The target is a GrdX family protein from Lachnospiraceae, possibly a single domain of it.

Target sequence: MDTDYIIITNNPFVASEYGEDHLVDYQEESFISLLQRVQRFVYEGHELLSHPLSGSVKPKETLYKSVLIAKKVAGLDLSSLKLIDSSIETCEKFHYKEETNEKNLEDMRFVDYTLISSAIASADV

Starting nanobody binder, numbered sequentially along the chain: DVQLQASGGGSVQAGGSLRLSCVASQNISIFDPMGWYRQVPGSQRERVALIYGSHSLYAGSVEGRFTISRDNAKNSIYLQMNNLKPEDSAVYYCRAKDGRSYWGQGTQVTVSS

Predicted structure:
């Protein structure tokens, strides 16, 4: 499938389910590192196509995040820059602890999957 | 490698029920997610239901009517299909994933009005 976007994610469930048909940039990393990686793409000229804070940013509810960015590299998009910068700033207010309960991790992966699936459906229209 | 055998299809009148079963050749506890897909000739295969850990996800067209379940002791997943409609007629496939996708052979479901 040839799409106009890239899925940036730290969620292995998203990478697994979309990896065969979509452009997926997956890294095993913290929630904050994922947002910083998205920020680097935005600084390089990729537009955000989904909100980086969709869903919860609370530690017990969100260790996993997926974000859509435009595949096309263009001039710096100020709206995207403001959004990703403010998103990182918001998340810096939280202290994310390591989660070892597999059921909680599964729940977090699932929630992020449903959110990015909704964003993908919107982008495909 | 893993073999998946789907069964339980058949012919039924609209409003009826069927239960599909998918038996794996090895312990299914290593697979996450598992799911059911269906295909009408000439169309792409579509996801009907998915089970991931304790969560289930359904296509909108079957939500409220179909239920996916998992029984690790029997190495099986199931799809309970209630209030069947003619548009549910398709070949149904099961899928299991442990990083790689494994597909079962299909089982035909035919719903007559």
């Amino acid at each position: 499938m040839d799409t106009d976007y890239i899925i940036i994610t730290n969620n292995p469930f998203v990478a697994s389910e979309y990896g065969e048909d979509h452009l997926v940039d997956y890294q095993e990393e913290s929630f904050i590192s994922l947002l910083q990686r998205v920020q680097r793409f935005v600084y390089e000229g990729h537009e955000l196509l989904s909100h980086p804070l969709s869903g919860s940013v609370k530690p017990k509810e969100t260790l996993y995040k997926s974000v859509l960015i435009a595949k096309k590299v263009a001039g710096l998009d100020l709206s995207s820059l403001k959004l990703i910068d403010s998103s990182i700033e918001t998340c810096e207010k939280f202290h994310y602890k390591e989660e070892t309960n597999e059921k909680n991790l599964e729940d977090m992966r699932f929630v992020d999957y449903t959110l990015i699936s909704s964003a993908i459906a919107s982008a495909d229209v | 490698d893993v073999q998946l055998q789907a069964s339980g299809g058949g012919s039924v009148q609209a409003g009826g029920s069927l239960r599909l079963s998918c038996v794996a050749s090895q312990n299914i506890s290593i697979f996450d997610p598992m799911g059911w897909y269906r295909q009408v000739p000439g169309s792409q295969r579509e996801r009907v239901a998915l089970i991931y850990g304790s969560h289930s996800l359904y296509a909108g067209s079957v939500e409220g009517r179909f239920t996916i379940s998992r029984d690790n002791a029997k190495n099986s997943i199931y799809l309970q299909m209630n209030n069947l409609k003619p548009e549910d007629s398709a070949v149904y496939y099961c899928r299991a994933k442990d990083g790689r996708s494994y597909w079962g052979q299909g089982t035909q479901v035919t719903v007559s009005s």

All structures and binding effects described here are computed predictions; none has been measured.

For the first candidate, with binder aspartate 32 to glutamate and tyrosine 52 to phenylalanine, we'd expect binding far weaker than that of the parent, the best design so far. In the parent, Asp32 in CDR1 lies near the target's like-charged Glu106, while Tyr52 in CDR2 rests against target Phe13, Glu106, Arg109 and Phe110 and hydrogen-bonds to Arg109. Glutamate keeps the charge and phenylalanine lacks the hydroxyl, but no reliable pose emerges to show which matters.

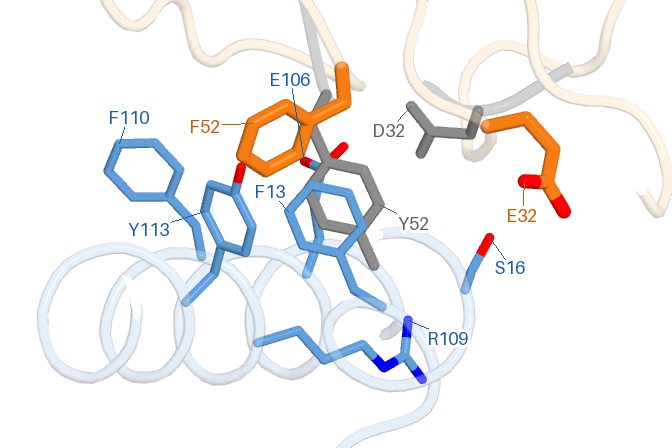
Tyrosine 52 to phenylalanine and aspartate 32 to glutamate near target Phe13, Glu106, Arg109 and Phe110, with old side chains gray, new ones orange and target residues blue. In every panel, a dashed line is a polar contact in that particular model; the text follows the consensus of the predictions, so the two can differ.

Once tyrosine 52 to asparagine and leucine 57 to proline are made, the binder is predicted to grip far more loosely than the parent. Asparagine gives up the aromatic ring, and proline may distort CDR2 where Leu57 grazes target Phe110 and Tyr113. The candidate's placement is too uncertain to confirm either explanation.

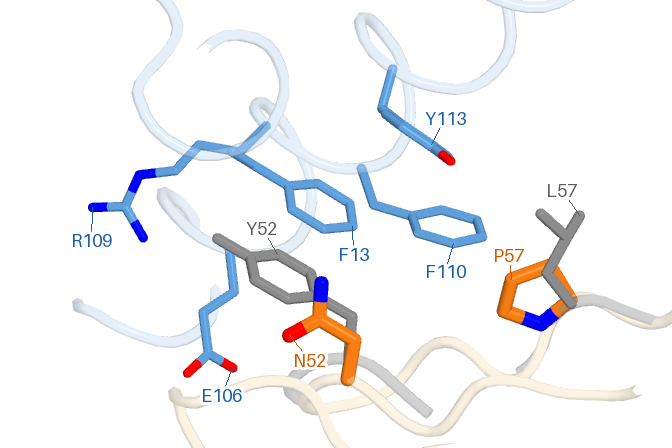
Tyrosine 52 to asparagine and leucine 57 to proline, overlaid on the parent's pose near target Arg109, Phe110 and Tyr113.

The predicted effect of glycine 53 to aspartate and lysine 97 to histidine is a large reduction in binding. Gly53 in CDR2 skirts target Glu106, which could repel an aspartate. Lys97 in CDR3 hydrogen-bonds to target Ser16 and forms a salt bridge with Glu17 that a mostly neutral histidine is unlikely to keep. No dependable complex is obtained.

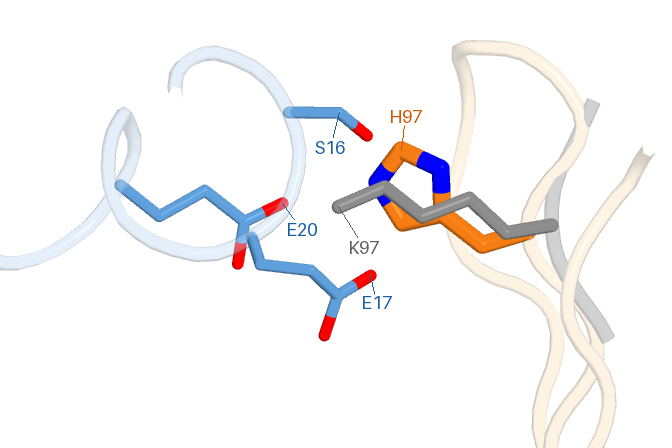
Lysine 97 to histidine, overlaid on the parent's pose near target Ser16, Glu17 and Glu20.

With proline 33 to threonine and tyrosine 52 to glycine, predicted affinity falls sharply. Pro33 in CDR1 and Tyr52 both lean on target Phe13, so losing both rings may leave it poorly covered, although the candidate's pose is unresolved.

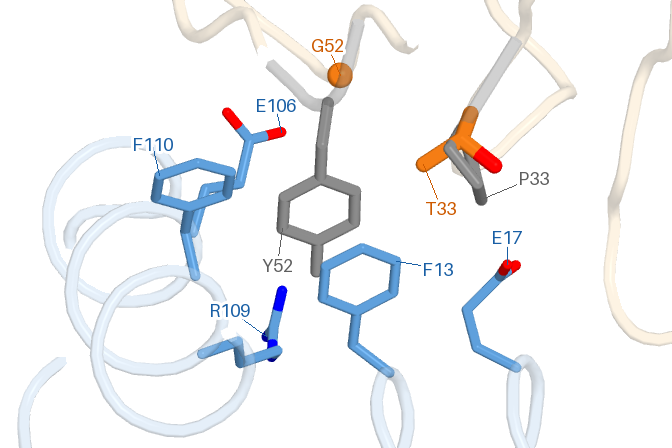
Proline 33 to threonine and tyrosine 52 to glycine, overlaid on the parent's pose near target Phe13 and Phe110.

For leucine 50 to tyrosine with tyrosine 52 to phenylalanine, we'd expect much weaker binding than the parent's. Leu50 in CDR2 also meets target Phe13, and a bulkier ring might crowd that spot. Without a trustworthy pose, this cannot be separated from the loss of the Tyr52 hydroxyl.

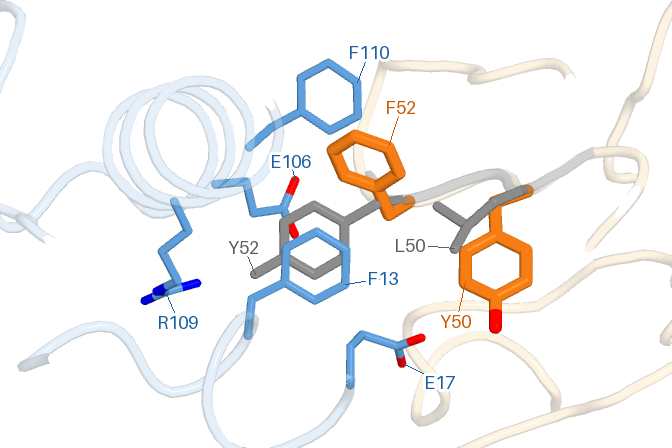
Leucine 50 to tyrosine and tyrosine 52 to phenylalanine, overlaid on the parent's pose near target Phe13 and Arg109.

Given leucine 57 to glutamate and lysine 97 to histidine, the binder is predicted to hold about as tightly as the parent, which is retained. Glu57 settles against target Tyr113. His97 keeps a hydrogen bond to target Ser16 but loses the Glu17 salt bridge. New hydrogen bonds may compensate, from binder Tyr37, Arg95 and Ser101 to target Glu17, the Ser16 backbone and Glu20, respectively. Histidine 97 is thus tolerable in this pairing.

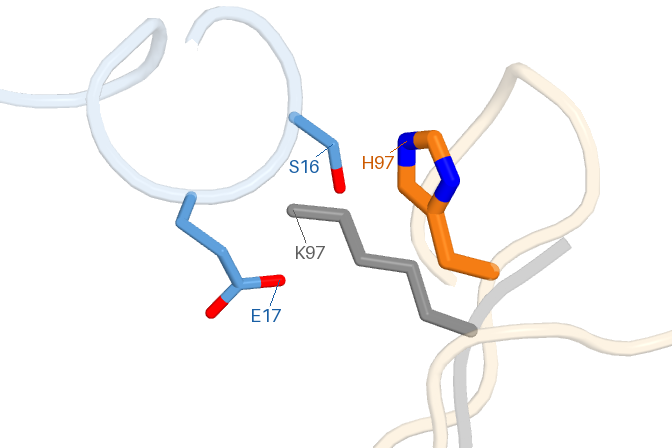
Lysine 97 to histidine beside target Ser16 and Glu17.

The computed effect of tyrosine 52 to glutamine and serine 101 to arginine is a steep loss of binding. Glutamine replaces a broad ring with a flexible amide. Arginine might have paired with target Glu20, which Ser101 in CDR3 brushes, but the candidate has no convincing placement.

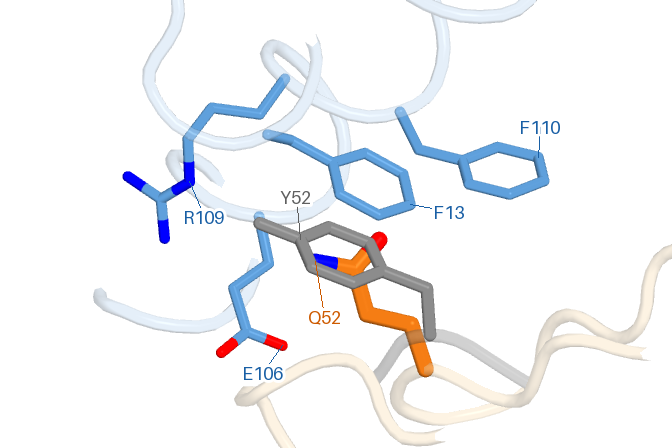
Tyrosine 52 to glutamine near target Phe13, Glu106, Arg109 and Phe110.

With tyrosine 52 to glycine and histidine 55 to asparagine, affinity will probably increase, and this candidate becomes the parent. Gly52 only skims target Glu106 and Phe110, giving up the Arg109 bond. Asn55 in CDR2 stays against Phe110 but loses histidine's hydrogen bond to target Asp107. The binder shifts: Pro33 and Leu50 now reach Phe110, and Leu50 also meets target Tyr113, while Lys97 loses some contact with Ser16. Removing the tyrosine plausibly lets these nonpolar residues close in. Glycine 52 fared badly alongside threonine 33, so its setting appears to matter.

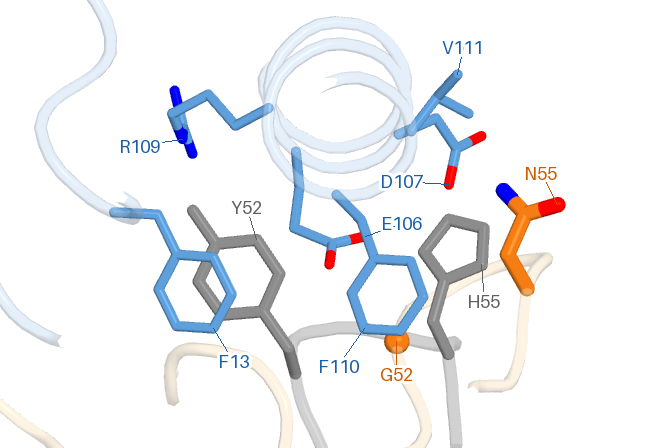
Tyrosine 52 to glycine and histidine 55 to asparagine near target Glu106, Asp107, Arg109 and Phe110.

For leucine 50 to isoleucine with isoleucine 51 to leucine, we'd expect binding far below the new parent's. Leu50 now nestles against target Phe110 and Tyr113, and Ile51 lies at the edge of Phe110. Only side-chain branching changes, suggesting that shape matters in this part of CDR2, though no reliable pose shows how.

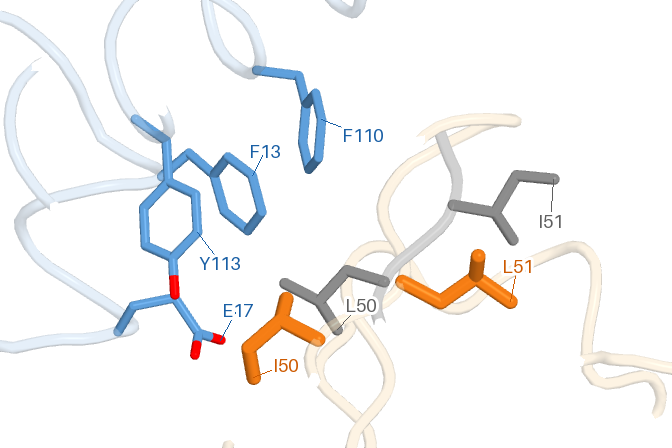
Leucine 50 to isoleucine and isoleucine 51 to leucine near target Phe110 and Tyr113.

Once aspartate 32 to serine and serine 56 to asparagine are made, the binder is predicted to grip more tightly, and both are carried forward. Asp32 had no persistent contact in the parent, whereas Ser32 hydrogen-bonds to target Glu106 and removes a negative charge near an acidic surface. Position 56 in CDR2 trades a faint contact with target Phe110 for one with Thr114. Binder Phe31 gains contact with target Asp107, Asn55 bonds to Thr114, and Leu57 leaves Phe110 and reaches Ser117. Neither substitution can be credited alone.

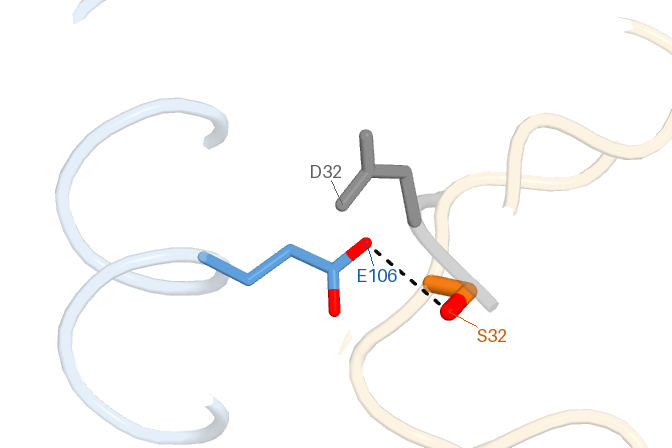
Aspartate 32 to serine beside target Glu106, with the parent overlaid on the new pose.

The predicted effect of serine 29 to proline and serine 32 to asparagine is a reduction in binding. Pro29 in CDR1 loses serine's light contact with target Lys103 and Glu106, and Asn32 approaches Glu106 without the hydrogen bond. Binder Leu57 also leaves target Thr114, and Lys97 loses its bond to Ser16, hinting at a disturbance beyond CDR1.

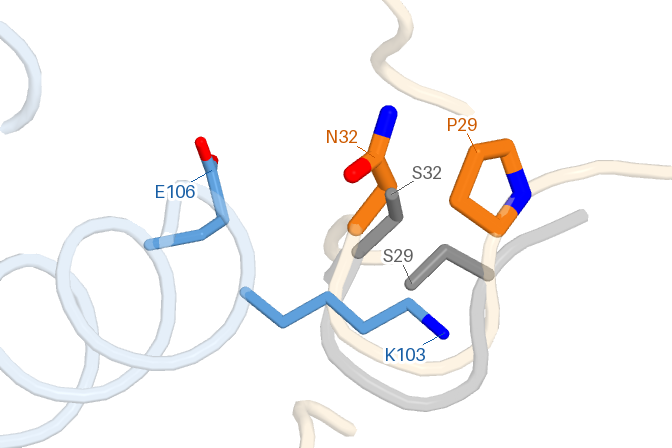
Serine 29 to proline and serine 32 to asparagine near target Lys103 and Glu106.

With phenylalanine 31 to tyrosine and leucine 57 to arginine, predicted affinity drops steeply. The parent's Phe31 in CDR1 lies against target Lys103 and Asp107, and Leu57 against Tyr113, Thr114 and Ser117. An added hydroxyl or a long charged side chain may fit these surfaces poorly, but the pose is too uncertain to tell.

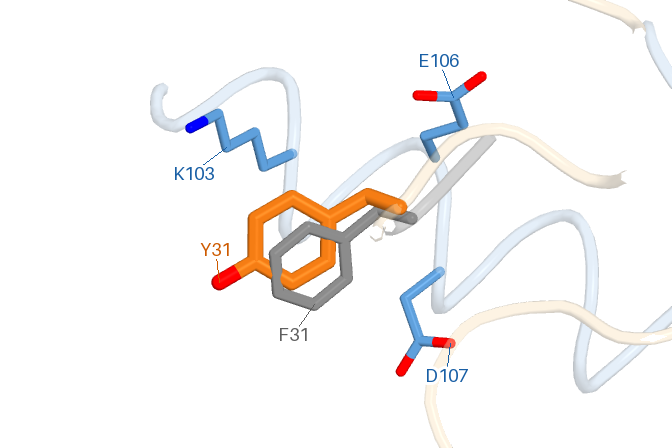
Phenylalanine 31 to tyrosine, overlaid on the parent's pose near target Lys103, Glu106 and Asp107.

For phenylalanine 31 to lysine with arginine 95 to lysine, we'd expect far weaker binding than the parent's. Lys31 keeps the contacts with target Lys103 and Asp107 and adds a hydrogen bond to Asn104, while binder Ser29 and Asp98 engage Lys103. In CDR3, however, the shorter Lys95 loses arginine's salt bridge with target Glu17. Binder Pro33 also leaves target Phe13, Asn55 leaves Phe110, and Lys97 loses its Ser16 bond. These central losses apparently outweigh the peripheral gains.

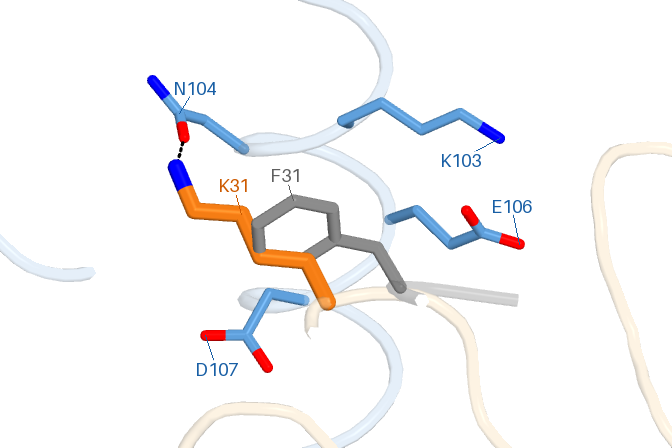
Phenylalanine 31 to lysine near target Lys103, Asn104, Glu106 and Asp107.

Given serine 32 to leucine and asparagine 55 to histidine, the binder is predicted to hold more tightly, making this candidate the parent. Leu32 gives up the bond to target Glu106 and makes no lasting contact. His55 keeps target Phe110 and Val111 but loses the Thr114 bond, and binder Phe31 leaves Asp107. A ring may cover the Phe110 and Val111 surface better than an amide, but the contacts do not explain the gain.

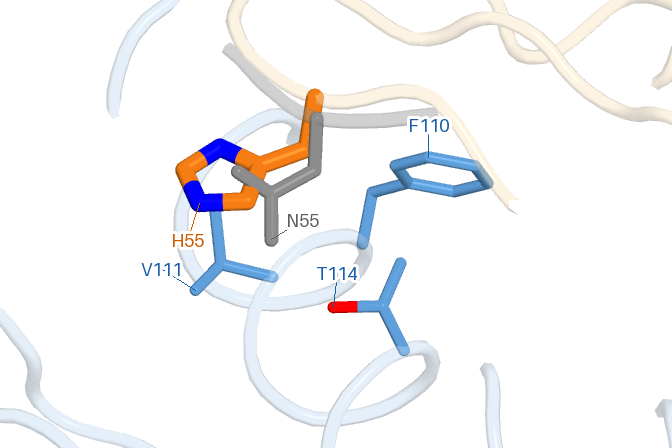
Asparagine 55 to histidine near target Phe110, Val111 and Thr114.

The computed effect of proline 33 to leucine and asparagine 56 to serine is a large reduction in binding. Pro33 now sits among target Phe13, Glu106 and Phe110, where a larger residue that frees the backbone may fit badly. Asn56 only grazes target Thr114. No credible pose is available to apportion the loss.

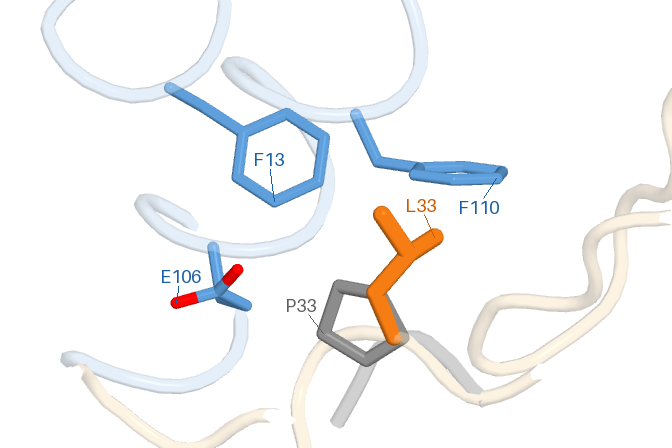
Proline 33 to leucine, overlaid on the parent's pose near target Phe13, Glu106 and Phe110.

With glycine 52 to tyrosine and asparagine 56 to serine, affinity will probably decrease greatly. Tyr52 recovers its original contacts, including the bond to target Arg109, and Ser56 brushes Phe110 instead of Thr114. As the binder shifts, His55 bonds to target Asp107, Leu57 meets Phe110, and framework Arg47 exchanges a hydrogen bond to target Tyr18 for a salt bridge with Glu17. Pro33 loses Glu106 and Phe110, suggesting that the tyrosine displaces it, although serine 56 may share responsibility.

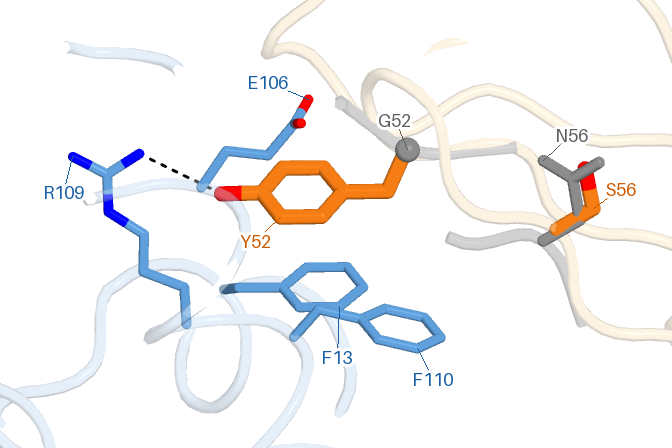
Glycine 52 to tyrosine and asparagine 56 to serine near target Phe13, Arg109 and Phe110, with the parent overlaid on the new pose.

The best design overall carries aspartate 32 to leucine, tyrosine 52 to glycine and serine 56 to asparagine, with histidine restored at position 55. It is predicted to bind far better than the starting nanobody, and its modelled interface is moderately confident.

Final sequence: DVQLQASGGGSVQAGGSLRLSCVASQNISIFLPMGWYRQVPGSQRERVALIGGSHNLYAGSVEGRFTISRDNAKNSIYLQMNNLKPEDSAVYYCRAKDGRSYWGQGTQVTVSS

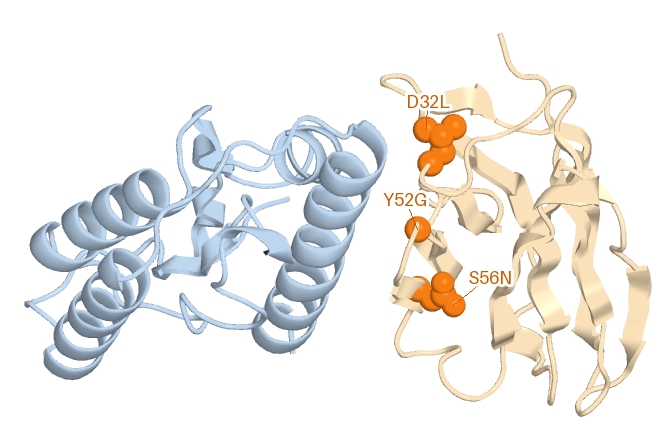
The final complex, with the target pale blue, the binder pale orange and side chains that differ from the start as orange spheres.

The predictions favor a binder that closely covers the target's helical aromatic surface of Phe13, Phe110 and Tyr113. Binder Pro33 and Leu50 supply compact nonpolar contacts, apparently given room by Gly52. His55 covers target Phe110 and Val111, Leu57 lies along Tyr113, Thr114 and Ser117, and Phe31 meets Lys103 and Glu106. Around this core, the favored side chains are basic or polar: binder Arg95 and Lys97 pair with target Glu17, Lys97 also bonds to Ser16, Arg47 to Tyr18 and Tyr113, and Ser54 to Asp107. Uncharged residues occupy position 32 in the better designs, with no hydrogen bond required, and Asn56 accompanies them without a clear role.

Because substitutions came in pairs, the cautions are tentative. The predictions disfavor restoring tyrosine at 52, replacing Pro33 or Leu50, shortening Arg95, adding an acid at 53 near target Glu106, and placing proline or arginine at 57. A close fit around target Phe110 appears to matter more than extra hydrogen bonds.